# Mutating an antibody against a Magnetococcales cation-binding protein

A tryptophan stands out among the charged and aliphatic side chains of a helical site on the target, a cation-binding protein from a Magnetococcales bacterium. The binder is an antibody Fv. All structures and outcomes here are computed predictions, untested by experiment.

Target: MEKKIIPIVSELLKVQHSEILRDLIKLREQLNRPFSLKCLQKVRELLKVLDQRVLLHLTQEDQLLYPGLLTDRHPEIRKTASLFTKEMGGLGFEFSEYIHRWQSEQELIGHWDAFVADSHKIADQLLWRIDREENELFPLLEALDLN

Starting binder: VH: QVQLQQSDAELVKPGASVKISCKASGYLVILFPIHWAKQKPEQGLEWIGYIVLYDGLTKYNEKFKGKATLTADKSSSTAYMQLNSLTSEDSAVYFCKRYGFDHWGQGTTLTVSS VL: DIQMTQSPASLSVSVGETVTITCRASENIGKFLAWYQQKQGKSPQLLVYAASSLADGVPSRFSGSGSGTQYSLKINSLQSEDFGSYYCQHFSWRGLTFGGGTRLEIK

Backbone model:
């Protein structure tokens, strides 16, 4: 049962990676500008979209993909999944904290520099996780599925 | 399986301009920043800037504003760096690098010589 | 702007010795720190990523440690192929920052 789900799940996750990366490009564009009310409005809209996409994506990975991979028959997959869980498994909580703090317009206006700093940190964690999954985990899953 | 292939070494005269290329391959490569770095002989690495191929968004190290111009050809997945008003201080190896811990180009040696 | 201070700038050591190279960041950079080895005329080669994780194919005599603003690369039982230059590197959404490098030479 688990053997047939991995290729389909990785293709879905790759599409979600592309969507999240495009959202992060839009966020980076706004954060490279001086603060303005127009920038604030765009940021608030982006945070709502990013919250929905990232929450779904990390829930699928942390509650479905990684638990399944930790019990995979291939030792290489179990080792990689264990490593990634240890290094990156806290991202869902960190992202939720980031969204919770910055969903308030009053917090954004009053603490814009802190928001920019937090956004850099969360963006780096998302980019790094996507990079590791795309270049280390997914190729491993695809190679072992073929053999 | 990100791969970065840079253009060949250049020998140029002071005052000229040069354009170095970095062809990227790999899934989603156009959505990650492509960085450029300079390394003078027997010296350390300096960050020049990055470009995102998808939309052409750039950011520069202030030291290199006016010296370097980053551009992209999205359809060929190629990043370009143009260096202007060359002097002997611009003689170096220039690397492109994709965001993350790995994925370096092989380097392009630029020699500025009278 | 993040500054990375790497020390020492050079070391002259014998095969078999233990070497420690350090890197200090001007602010907390977390796990976004790598160590690279660079041989003359080559691209940097990844040794350690995420501060302490050893890259595939890198001998176990290499190890990385540290967090926050202080990081170290340790080479136990130095081998002749370990001579060359070493760099710490921080990467972020803002850009890349490199340490000044350490030239490791045979005594």
């Amino acid at each position: 049962m688990e053997k047939k789900i991995i290729p389909i799940v990785s293709e879905l996750l790759k599409v979600q990676h592309s969507e999240i990366l495009r959202d992060l490009i839009k966020l980076r564009e706004q954060l490279n500008r001086p603060f303005s009310l127009k920038c604030l409005q765009k940021v608030r809209e982006l945070l709502k979209v990013l919250d929905q996409r990232v929450l779904l994506h990390l829930t699928q990975e942390d509650q479905l993909l990684y638990p399944g991979l930790l019990t995979d028959r291939h030792p290489e997959i179990r080792k990689t999944a264990s490593l990634f869980t240890k290094e990156m498994g806290g991202l869902g909580f960190e992202f939720s904290e980031y969204i919770h703090r910055w969903q308030s317009e009053q917090e954004l206006i009053g603490h814009w520099d802190a928001f920019v700093a937090d956004s850099h940190k969360i963006a780096d964690q998302l980019l790094w996780r996507i990079d590791r999954e795309e270049n280390e985990l997914f190729p491993l899953l695809e190679a072992l599925d073929l053999n | 399986q990100v791969q970065l292939q840079q253009s060949d070494a250049e020998l140029v005269k002071p005052g000229a301009s040069v354009k170095i290329s970095c062809k990227a391959s790999g899934y989603l490569v156009i959505l990650f920043p492509i960085h450029w770095a300079k390394q003078k002989p027997e010296q350390g690495l300096e960050w020049i800037g990055y470009i995102v191929l998808y939309d052409g968004l750039t950011k520069y190290n202030e030291k290199f504003k006016g010296k370097a111009t980053l551009t992209a050809d999205k359809s060929s997945s190629t990043a370009y760096m143009q260096l202007n008003s060359l002097t002997s201080e611009d003689s170096a190896v220039y690397f492109c690098k994709r965001y993350g811990f790995d994925h370096w180009g092989q380097g392009t040696t630029l020699t500025v010589s009278s | 702007d993040i500054q990375m201070t790497q020390s020492p700038a050079s070391l002259s050591v014998s095969v078999g010795e233990t070497v420690t190279i350090t890197c200090r960041a001007s602010e907390n950079i977390g796990k976004f720190l790598a160590w690279y080895q660079q041989k003359q005329g080559k691209s940097p080669q990844l040794l350690v990523y995420a501060a302490s994780s050893l890259a595939d194919g890198v001998p176990s005599r290499f190890s990385g440690s540290g967090s926050g603003t202080q990081y170290s690369l340790k080479i136990n039982s130095l081998q002749s192929e370990d001579f060359g230059s070493y760099y710490c590197q921080h990467f972020s959404w803002r850009g890349l920052t490199f340490g000044g490098g350490t030239r490791l030479e045979i005594k």

Numbering runs sequentially along each chain. Binder residues are marked heavy or light, and all others belong to the target. Each trial mutates the parent sequence, the best design so far.

## L to W at heavy position 31

Heavy L31, in CDR-H1, rests against target S18 and L21. Does tryptophan give the target a stronger partner?

No, a far weaker one is predicted, with no reliable binding pose. The large ring probably does not fit.

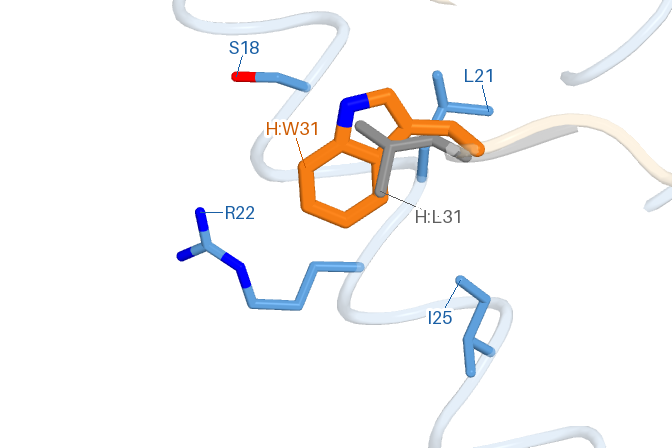
Heavy L to W at position 31, with the old side chain gray, the new one orange, and target S18, L21, R22 and I25 blue. In every panel, a dashed line is a polar contact in that particular model; the text goes by what most predictions agree on, which may be fewer bonds.

## R to L at light position 94

Light R94, in CDR-L3, touches target H120. Is binding tighter, looser or the same with leucine?

Much looser, by prediction, and the binder cannot be placed with confidence. A purely hydrophobic side chain may suit this polar spot poorly.

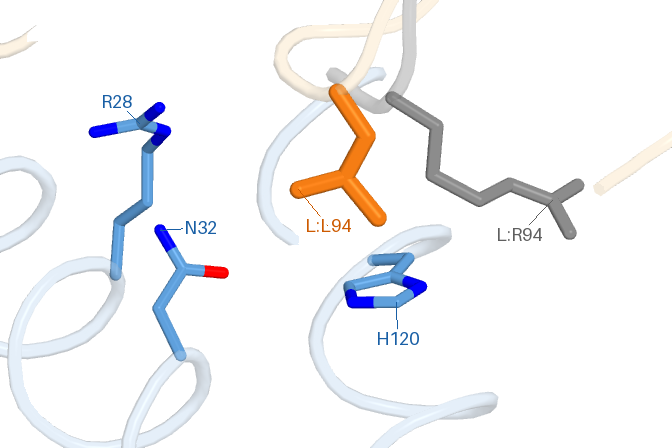
Light R to L at position 94, with target R28, N32 and H120.

## F to R at heavy position 32

Heavy F32, in CDR-H1, contacts target L21, L127 and D131. What impact does arginine have?

A strongly negative one is predicted, and no dependable complex emerges. Putting a charge against two leucines likely spoils hydrophobic packing.

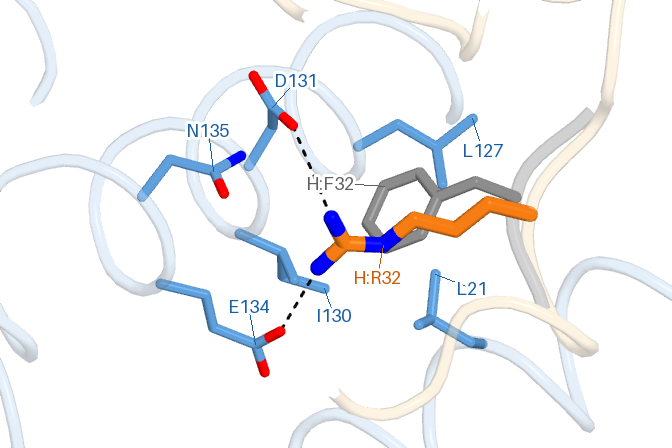
Heavy F to R at position 32, with target L21, L127 and D131.

## R to E at light position 94

Light R94 still lies against target H120. If the budget covers only improvements, does glutamate qualify?

It qualifies: predicted binding rises, and the mutation is kept. Light E94 stays against H120 and adds a hydrogen bond to it, although light W93 loses target L27 and L31. An acid plausibly suits the histidine and nearby R28 better than a base does.

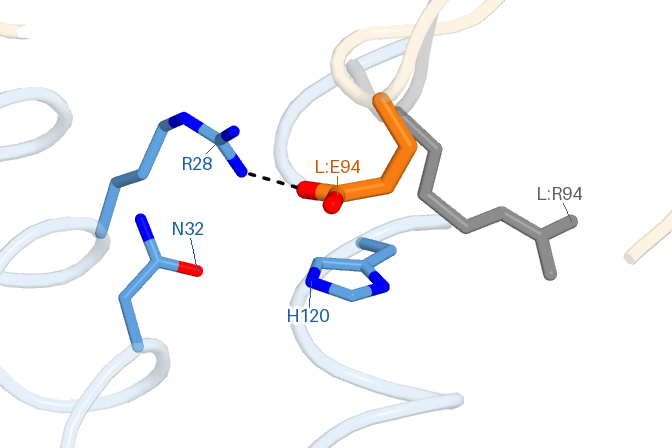
Light R to E at position 94, with target R28, N32 and H120.

## L to H at heavy position 31

Heavy L31 meets target S18 and L21. Does the binder gain or lose affinity with histidine?

It loses much of its predicted affinity, and its placement becomes uncertain. A flat, polar ring probably cannot reproduce leucine's fit.

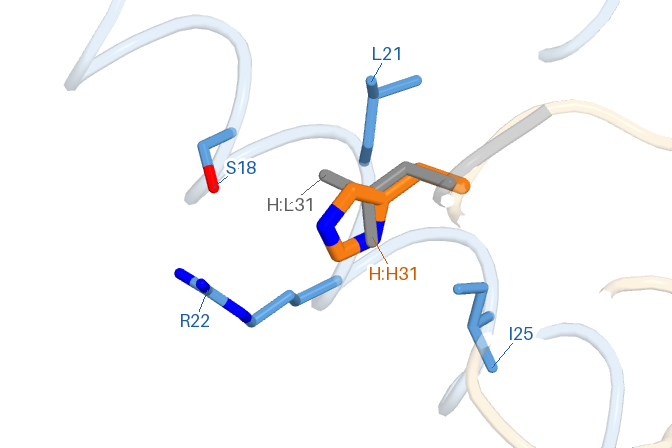
Heavy L to H at position 31, with target S18 and L21.

## L to I at heavy position 31

The parent sequence retains heavy L31 against target S18 and L21. Would isoleucine make the binder better?

Probably not; it looks far worse, with no trustworthy pose. Isoleucine matches leucine in size but branches nearer the backbone, suggesting that exact shape matters here.

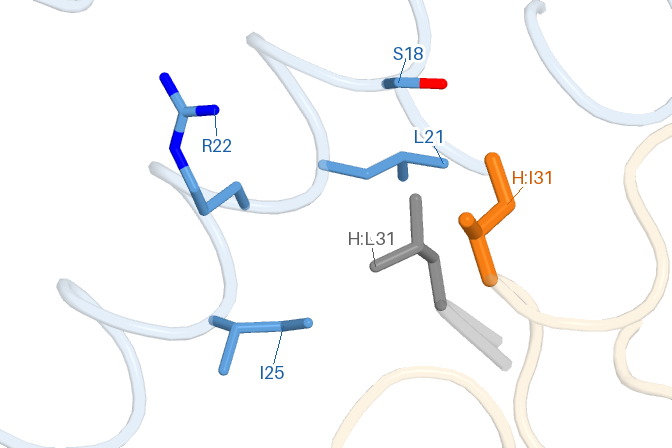
Heavy L to I at position 31, with target S18 and L21.

## W to V at light position 93

Light W93, in CDR-L3, touches target L24, R28, H120, A123 and L127, while its backbone hydrogen-bonds to D124. Does valine make a stronger partner?

No, the predicted partner is much weaker and finds no convincing orientation. Valine is presumably too small to cover this broad patch.

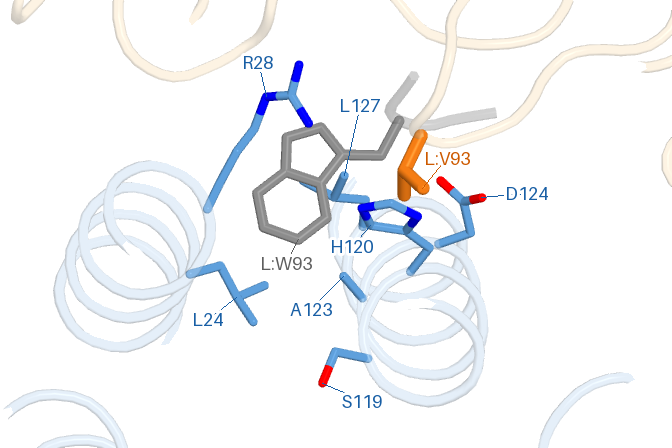
Light W to V at position 93, overlaid on the parent sequence's pose, with target L24, R28, H120, D124 and L127.

## Y to E at heavy position 54

Heavy Y54, in CDR-H2, leans on target R22 and I25. What is the verdict on glutamate: tighter, looser or the same?

Tighter, as modelled, and the mutation joins the parent sequence. Heavy E54 keeps I25 and forms a salt bridge with R22, which heavy L31 now touches too. The charge pairing apparently outweighs the lost hydrogen bonds from heavy Y50 to R28 and light E94 to H120.

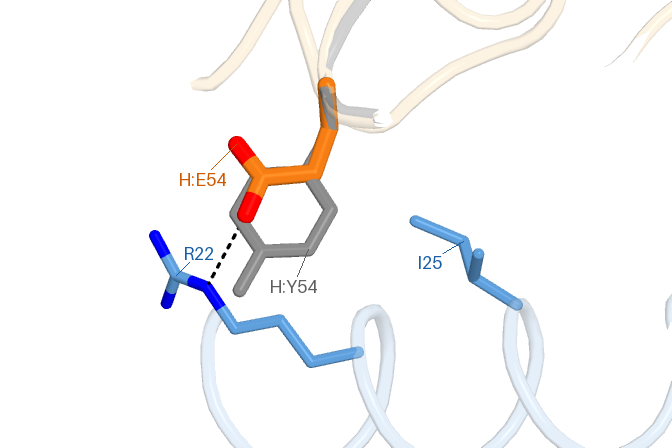
Heavy Y to E at position 54, with target R22 and I25.

## F to Y at light position 32

Light F32, in CDR-L1, sits against target D124, Q125 and W128. How does tyrosine affect predicted binding?

Negatively. The ring keeps the same neighbours, but light K31 loses contact with W128. The added hydroxyl gains no hydrogen bond to the target and may disturb local packing.

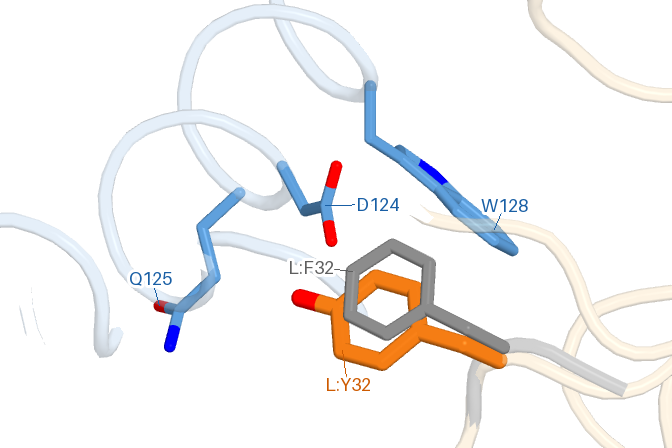
Light F to Y at position 32, with target D124, Q125 and W128.

## A to V at light position 50

Light A50, in CDR-L2, touches target W128. Does valine qualify as an improvement?

It doesn't; computed binding goes down. Valine still meets W128, and light Y49 gains a hydrogen bond to R132, so the contacts do not explain the decline.

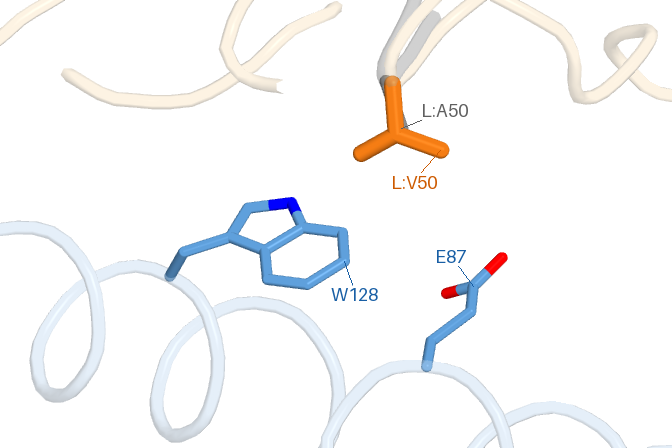
Light A to V at position 50, with target E87 and W128.

## K to L at heavy position 59

Heavy K59, in CDR-H2, has no lasting contact with the target. Does leucine gain or lose affinity?

It loses predicted affinity. Leucine makes no consistent contact either, and light E94 regains its hydrogen bond to H120, leaving the loss unexplained.

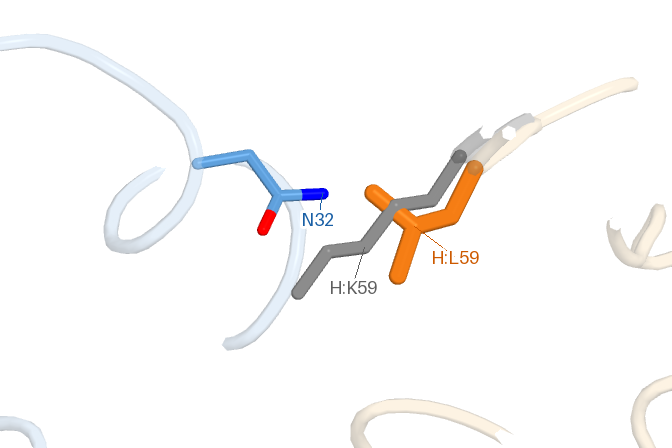
Heavy K to L at position 59, with target N32.

## Y to W at heavy position 99

Heavy Y99, in CDR-H3, hydrogen-bonds to the side chain and backbone of target D124 and touches L127. Would tryptophan make the binder better?

Probably, yes: the prediction improves, and the mutation is kept. Heavy W99 retains the bond to the D124 side chain and lies across D124, L127, W128 and D131. This wider coverage likely repays the loss of the backbone bond and of light W93's contact with H120.

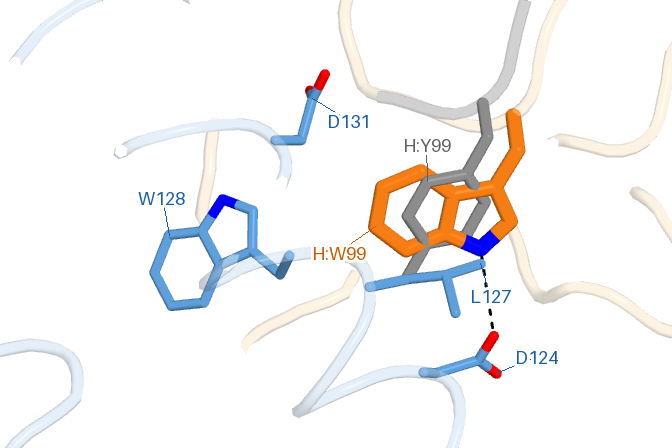
Heavy Y to W at position 99, with target D124, L127, W128 and D131.

## K to N at light position 31

Light K31, in CDR-L1, rests on target W128. Does asparagine give the target a stronger partner?

No, a roughly equivalent one is predicted, so lysine stays. Asparagine makes no persistent contact, suggesting that this touch on W128 contributes little.

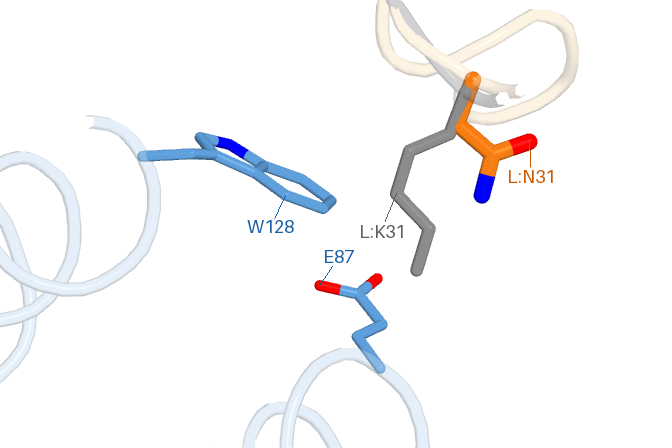
Light K to N at position 31, with target E87 and W128.

## F to V at light position 32

Light F32 still covers target D124, Q125 and W128. Is binding tighter, looser or the same with valine?

Far looser binding is expected, with no credible pose. Valine probably lacks the ring's reach and flat face.

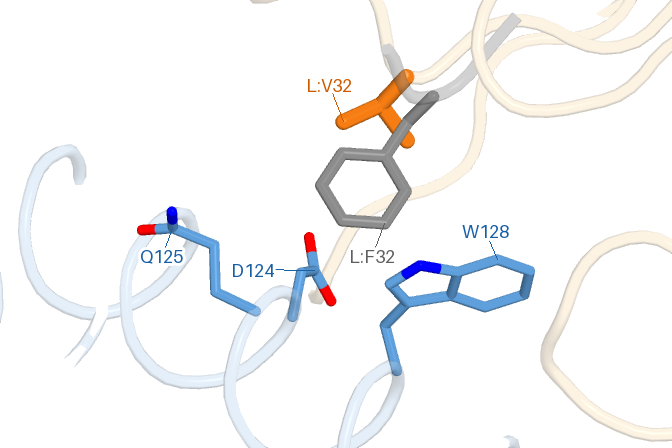
Light F to V at position 32, with target D124, Q125 and W128.

## What this target wants

The best design combines R to E at light position 94, Y to E at heavy position 54 and Y to W at heavy position 99. It is predicted to bind far better than the start.

Final binder: VH: QVQLQQSDAELVKPGASVKISCKASGYLVILFPIHWAKQKPEQGLEWIGYIVLEDGLTKYNEKFKGKATLTADKSSSTAYMQLNSLTSEDSAVYFCKRWGFDHWGQGTTLTVSS VL: DIQMTQSPASLSVSVGETVTITCRASENIGKFLAWYQQKQGKSPQLLVYAASSLADGVPSRFSGSGSGTQYSLKINSLQSEDFGSYYCQHFSWEGLTFGGGTRLEIK

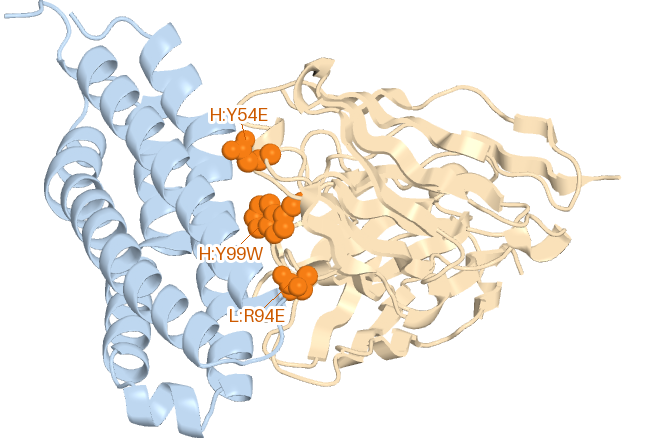
The final complex, with the target pale blue, the binder pale orange and the mutated side chains as orange spheres.

The predictions favor an aromatic core around target D124, L127 and W128: tryptophan at heavy 99 and light 93, and phenylalanine at position 32 of both chains. Beside target S18 and L21, they favor leucine at heavy 31 over every replacement tried.

They also favor complementary charges around that core. In the final model, heavy E54 pairs with R22, light E94 with R28, and heavy R98, never varied, with D131.

They argue against shrinking light W93 or light F32, adding a hydroxyl to the latter, or putting arginine at heavy 32. Valine at light 50 and leucine at light 94 or heavy 59 are likewise predicted to weaken binding.